The starting design was a 63-residue minibinder with two helices, the first lying across the strands, loops and helices of its target. That target was a deazaflavin-dependent oxidoreductase of the nitroreductase family from a Microthrixaceae bacterium, or possibly one domain of it. All structures and outcomes here were computed, and real binding may differ.

Target sequence: MVMLNDLFVPFNRAIVALLRSPMGTLAGRALMVLEYTGRSSGRRITTPVGYQRDGDAFVVLLTKPHDKTWWKNFREPRPATLLVRRTQVAVTGVLVPPEDPAFFEHVETTLRRLPWMGSQIGGVKFDQATGLTDAQRSVVTEHAAVVRFTPDS

Starting design: SEEEEDEIDEQLEELIDALFLAAGETDDPEEQRILRALVALVAAYLRRRKRRRARERERRRRR

On the first helix, Glu10 and Glu14 engaged the target's Lys68 to Trp70, while Leu12, Leu15 and Leu21 covered nonpolar surface. The second helix touched the target's Met23 and Leu26. Each candidate was made from, and compared with, the best design so far, called the template. All changes were in the binder.

The first candidate changed Glu7 to Leu, Leu12 to Arg, Glu14 to Tyr and Ala18 to Arg, and was far less likely to bind, by the model. It could not be placed reliably. The old residues had formed salt bridges to the target's Arg43 and Lys68 and nonpolar contacts with its Phe8, Phe11 and Leu31, so several kinds of fit were at risk together.

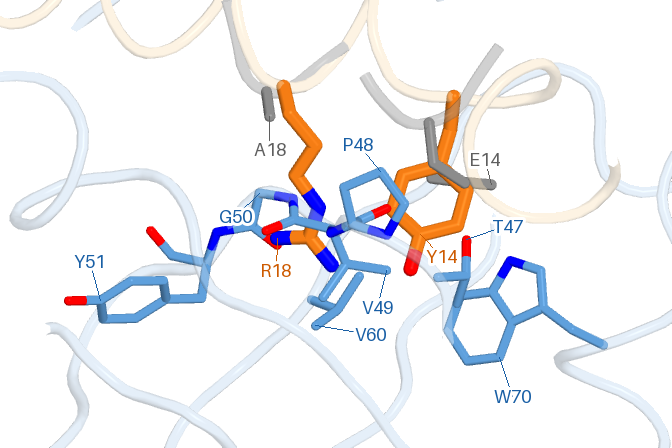
Glu14 to Tyr and Ala18 to Arg, laid onto the earlier pose near the target's Val49 and Trp70, with old side chains gray, new ones orange and target residues blue. Here and below, any dashes link polar atoms that lie close in one sampled model; some don't hold up in repeat predictions, and the text doesn't count them.

Changing Glu7 to Ile and Phe20 to Arg gave a better predicted binder, which became the template. Ile7 lay against the target's Ile45, and the binder's Glu4 took over the salt bridge to Arg43. Arg20 kept the contact with the target's Trp116 and added a hydrogen bond to Gln120. Arginine can both lie along a ring and donate hydrogen bonds, though either change may have supplied the gain.

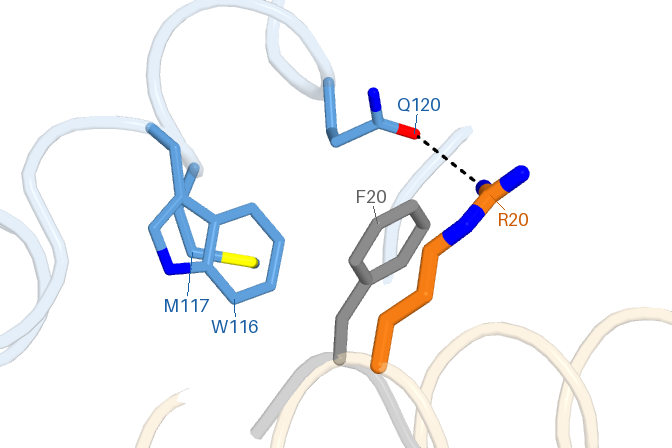
Phe20 to Arg beside the target's Trp116 and Gln120.

With Glu13 to Tyr, Leu15 to Phe, Leu21 to Tyr and Arg52 to Ala, the next candidate was a poorer predicted binder. Tyr13 gave up a salt bridge to the target's Lys64, and Tyr21 lost the leucine's contacts with its Ala30 and Tyr51. These losses may have outweighed Phe15 reaching the target's Phe11. Position 52 stayed clear of the interface.

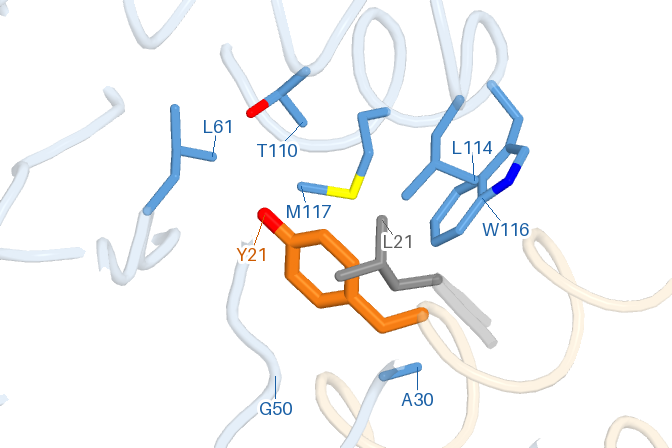
Leu21 to Tyr among the target's Ala30, Gly50 and Leu114.

Ala18 to Val and Glu31 to Met left the predicted chance of binding about the same, and neither was kept. Val18 added the target's Pro48 to its contacts, but the binder's Leu15 lost that same proline. Met31 exchanged the target's Leu26 for Met23. Contacts seemed to have been redistributed with little net benefit.

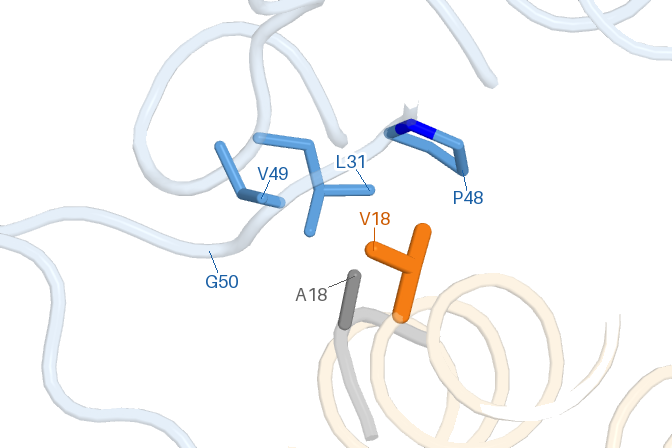
Ala18 to Val near the target's Leu31, Pro48 and Val49.

A candidate carrying Asp17 to Gln, Leu21 to Met and Glu31 to Ser was more likely to bind, by the model, and replaced the template. Gln17 gave up a salt bridge to the target's Lys68, but kept the hydrogen bond to Thr63 and added one to the backbone of Leu61. Met21 left the target's Ala30 and reached Trp116, while Ser31 still touched its Leu26. The longer, flexible side chains at 17 and 21 plausibly fitted better, although the binder's Arg20 lost its bond to Gln120.

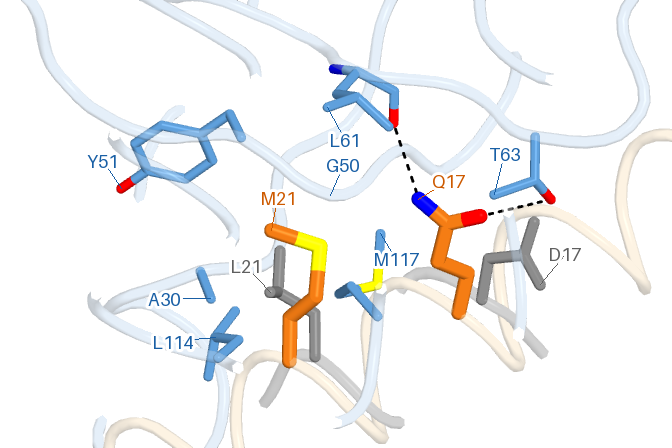
Leu21 to Met and Asp17 to Gln by the target's Tyr51, Leu61, Thr63 and Leu114.

Glu4 to Asp, Asp9 to Asn, Pro29 to Arg and Leu41 to Ile made an equivalent predicted binder, so the template stood. The shorter acid at position 4 still paired with the target's Arg43, and the other positions had no lasting contact before or after.

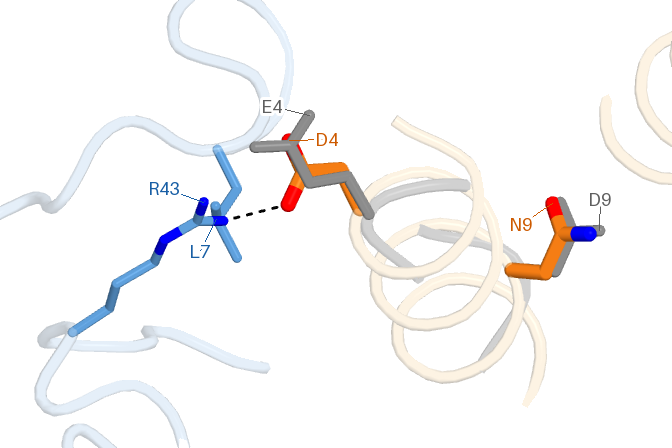
Glu4 to Asp and Asp9 to Asn, with the target's Leu7 and Arg43.

After Glu13 to Gln and Val42 to Thr, binding was about as likely as before, by the model, and the changes were dropped. In this template Glu13 only grazed the target's Lys64 and Lys68, so removing its charge probably cost little. Neither residue at 42 engaged the target.

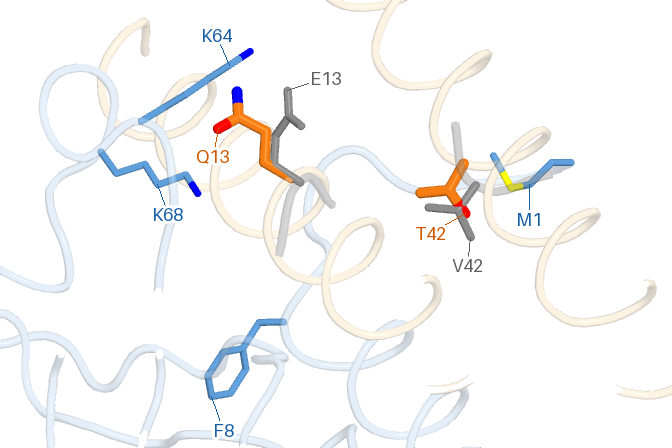
Glu13 to Gln and Val42 to Thr, with the target's Phe8, Lys64 and Lys68.

Glu10 to Asp together with Gln11 to Glu produced a much poorer predicted binder. Asp10 kept the hydrogen bonds to the target's Thr69 and Trp70 but no longer rested against the tryptophan. Glu11 lost the hydrogen bond to the target's Thr46 backbone and shifted from its Phe11 to Phe8. A glutamine amide can donate a hydrogen bond and a carboxylate cannot, which may explain part of the loss.

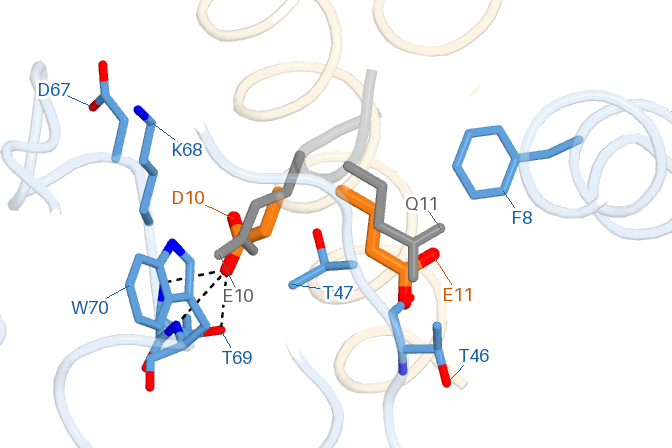
Glu10 to Asp and Gln11 to Glu near the target's Thr46, Thr69 and Trp70.

The pairing of Glu14 to Gln with Arg52 to Met was far less likely to bind, by the model. Gln14 replaced the salt bridge to the target's Lys68 with a hydrogen bond, and lost both the hydrogen bond to Trp70 and the contact with Val49. Since position 52 remained off the interface and glutamine is nearly the shape of glutamate, the missing charge was the likeliest cause.

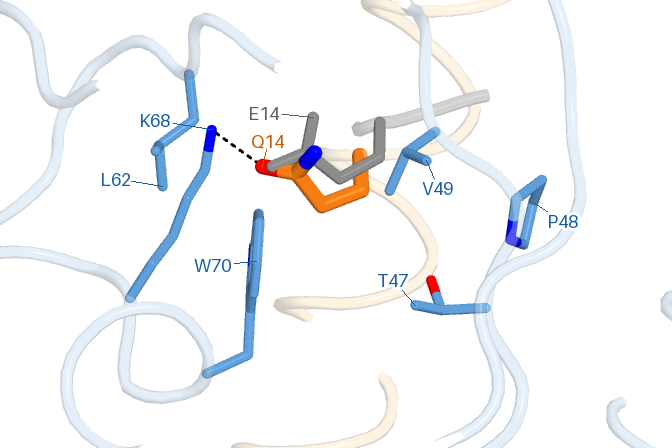
Glu14 to Gln by the target's Val49, Lys68 and Trp70.

Ile7 to Val, Ile8 to Val, Glu14 to Leu and Met21 to Ile yielded a far poorer predicted binder, with no dependable placement. The isoleucines had only brushed the target's Ile45 and Leu4. More was probably at stake in Glu14's polar bonds and Met21's broad contact with the target's Gly50, Tyr51, Leu114 and Trp116.

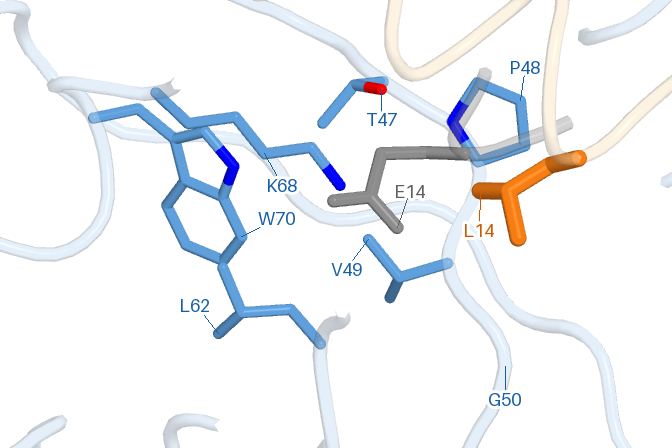
Glu14 to Leu among the target's Val49, Leu62, Lys68 and Trp70.

When Glu14 to Leu came with Ala22 to Leu, the candidate was much less likely to bind, by the model. Leu14 still touched the target's Lys68 and Trp70 but could form neither a salt bridge nor a hydrogen bond with them. Leu22 added the target's Leu26, and the second helix reached its Phe11. The extra nonpolar contact apparently could not replace the polar pairing.

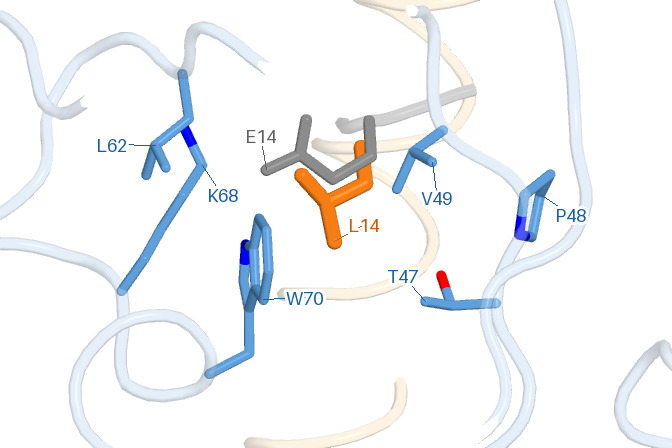
Glu14 to Leu beside the target's Lys68 and Trp70.

Met21 to Leu, Glu25 to Ala and Tyr45 to Phe resulted in a poorer predicted binder. Leu21 lost the target's Tyr51 and Trp116. Ala25 gave up a salt bridge to the target's Arg113 and a backbone hydrogen bond with Arg29, offering little in return, while Phe45 moved from its Leu4 to Phe11. Thinner coverage at the end of the first helix was a plausible cause.

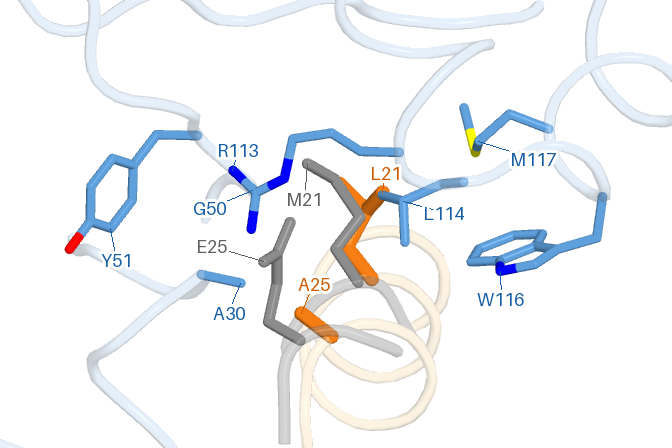
Met21 to Leu and Glu25 to Ala near the target's Tyr51, Arg113 and Trp116.

With Glu4 to Ala, Ile7 to His and Leu19 to Tyr, binding became far less likely, by the model. His7 lay against the target's Ile45, and Tyr19 met its Leu31, which the binder's Leu15 lost. Ala4 could not pair with the target's Arg43, leaving no acid at either 4 or 7, which may have been the costliest part.

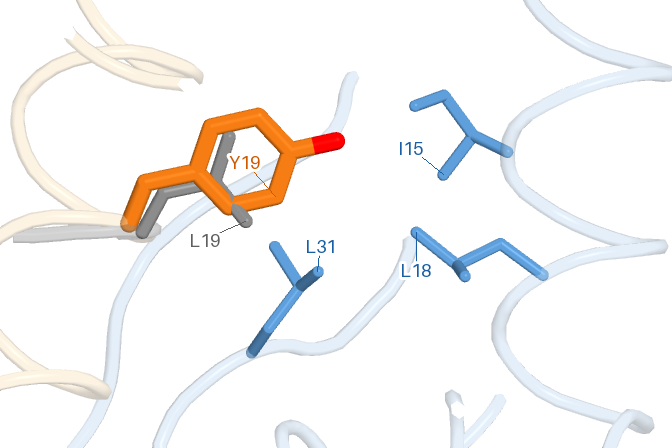
Leu19 to Tyr by the target's Ile15, Leu18 and Leu31.

Another candidate combined Glu10 to Tyr, Glu13 to Asn, Glu14 to Gly and Ala18 to Gln, and was a much poorer predicted binder. Its position on the target was uncertain. The acids facing the target's Lys68 to Trp70 were gone, a larger polar side chain replaced the alanine that had met its Leu31 and Val49, and glycine may also have loosened the helix.

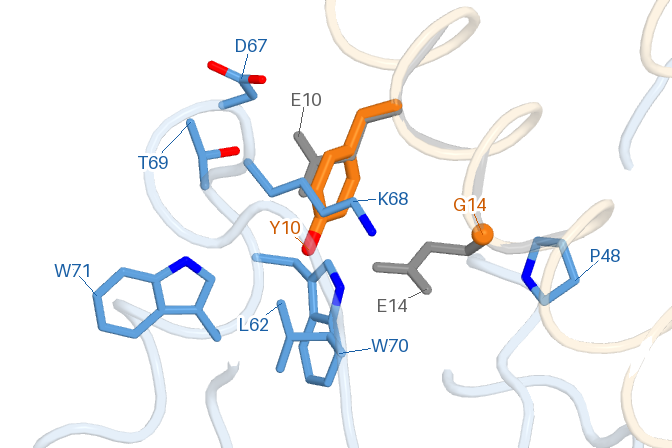
Glu14 to Gly and Glu10 to Tyr, laid onto the earlier pose near the target's Lys68, Thr69 and Trp70.

Glu4 to Trp, Glu10 to Arg and Leu15 to Tyr made binding much less likely, by the model, and no trustworthy complex emerged. Tryptophan removed the partner of the target's Arg43, and arginine put a positive charge where an acid had sat by its Lys68. Tyrosine may have been too bulky or polar for the leucine's place among the target's Ile15, Leu31 and Pro48.

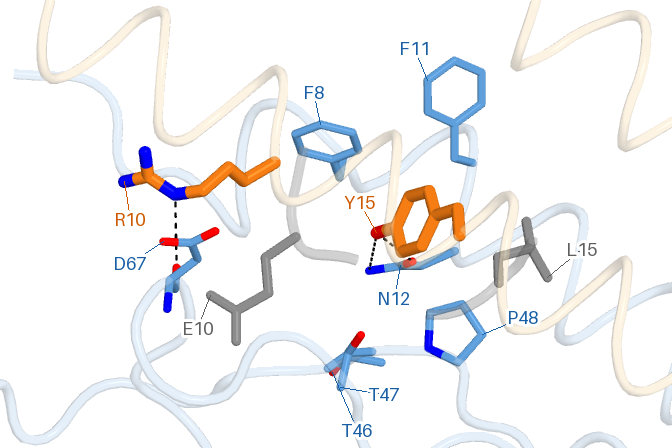
Leu15 to Tyr and Glu10 to Arg, with the target's Phe11, Pro48 and Asp67.

The combination of Glu4 to Asp, Glu13 to Asp, Glu25 to Ile and Val39 to Ala was a better predicted binder and became the template. Asp13 formed salt bridges with the target's Lys64 and Lys68, which Glu13 had only grazed. Ile25 traded the salt bridge to the target's Arg113 for nonpolar contact with Arg29 and Ala30, offering more surface than alanine had. These two seemed the likeliest contributors, as Asp4 merely preserved the pairing with the target's Arg43 and position 39 stayed off the interface.

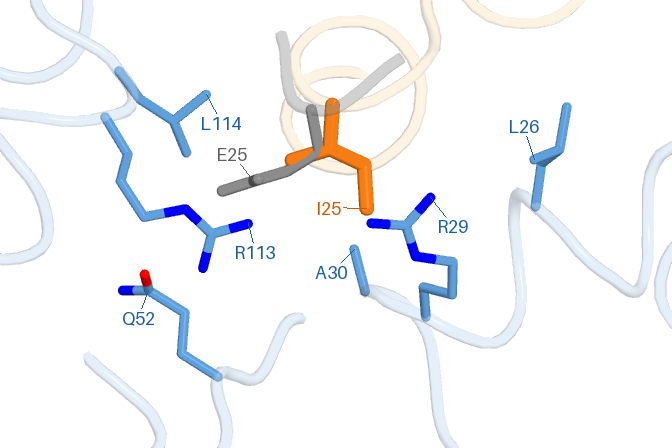
Glu25 to Ile near the target's Arg29, Ala30 and Arg113.

Leu19 to Tyr and Ala22 to Asn lowered the likelihood of binding, by the model. Tyr19 made fuller contact with the target's Leu31, and Asn22 hydrogen-bonded to the backbone of its Ala27 and Ala30, while the binder's Ala18 lost touch with Val49. The contacts did not clearly explain the decline.

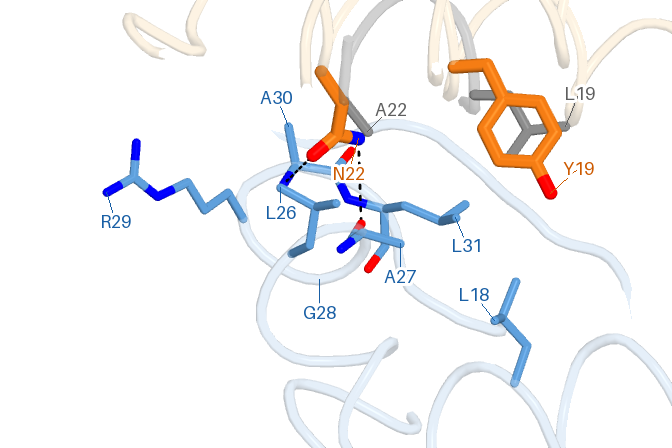
Ala22 to Asn and Leu19 to Tyr by the target's Ala27, Ala30 and Leu31.

Gln11 to Ala, Glu14 to Met, Leu15 to Tyr and Leu38 to Thr gave a far poorer predicted binder that could not be positioned with confidence. Leu38 had made no lasting contact. The other changes removed the side chains that bonded to the target's Thr46, Lys68 and Trp70 and enlarged the one by its Pro48, probably disrupting the center of the interface.

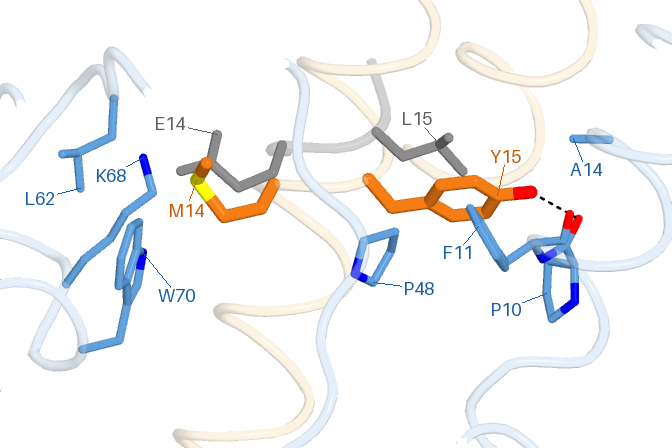
Glu14 to Met and Leu15 to Tyr among the target's Phe11, Pro48, Lys68 and Trp70.

A candidate with Gln11 to Ile, Met21 to Tyr and Ile34 to Leu was far less likely to bind, by the model. Ile11 kept the target's Thr47 but lost Phe8 and the hydrogen bond to the Thr46 backbone. Tyr21 gained the target's Ala30 at the expense of Trp116, and Leu34 lost its Met23. Any of these losses could have contributed.

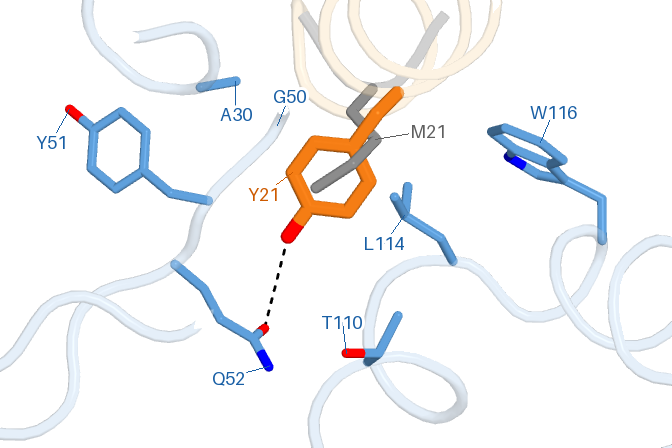
Met21 to Tyr near the target's Ala30, Tyr51, Leu114 and Trp116.

The best design was therefore the template carrying Asp4, Ile7, Asp13, Gln17, Arg20, Met21, Ile25, Ser31 and Ala39. It was a far better predicted binder than the start, with a confidently modelled interface, although its Lys50 lay close to the like-charged Lys64 of the target.

Final design: SEEDEDIIDEQLDELIQALRMAAGITDDPESQRILRALAALVAAYLRRRKRRRARERERRRRR

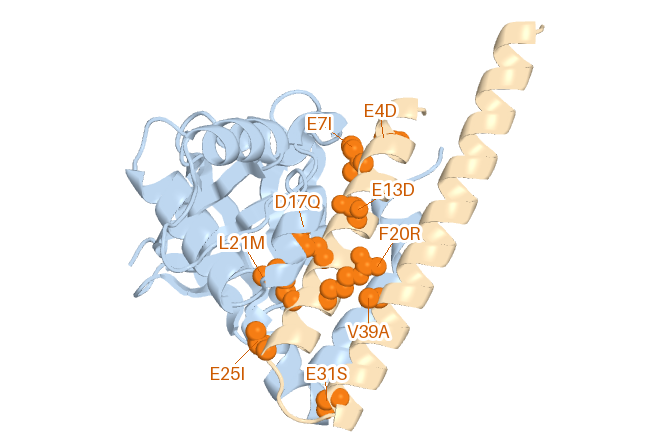
The whole final complex, with the target pale blue, the binder pale orange and side chains that differ from the start as orange spheres.

The predictions favored a first helix that matched the target's basic residues with acids. Glu14, bonded to the target's Lys68 and Trp70, had the strongest support, as every candidate that replaced it fared far worse. Glu10 served the target's Thr69 and Trp70, Asp13 its Lys64 and Lys68, and either acid at position 4 its Arg43. Glutamines at 11 and 17 supplied hydrogen bonds to the target's strand backbone.

Around these polar contacts, the predictions favored modest nonpolar side chains: Leu12 and Leu15 by the target's Phe11, Ala or Val at 18 by its Val49, Ile25 by its Ala30 and Ile34 by its Met23. The target's Trp116 was met by the long, flexible Arg20 and Met21. The things to avoid were losing the acid at 4 or 14, replacing Glu10 or Gln11, putting aromatic rings at 15, 19 or 21, and enlarging Ala22. Because changes were always tested in groups, these preferences for individual positions remained inferences.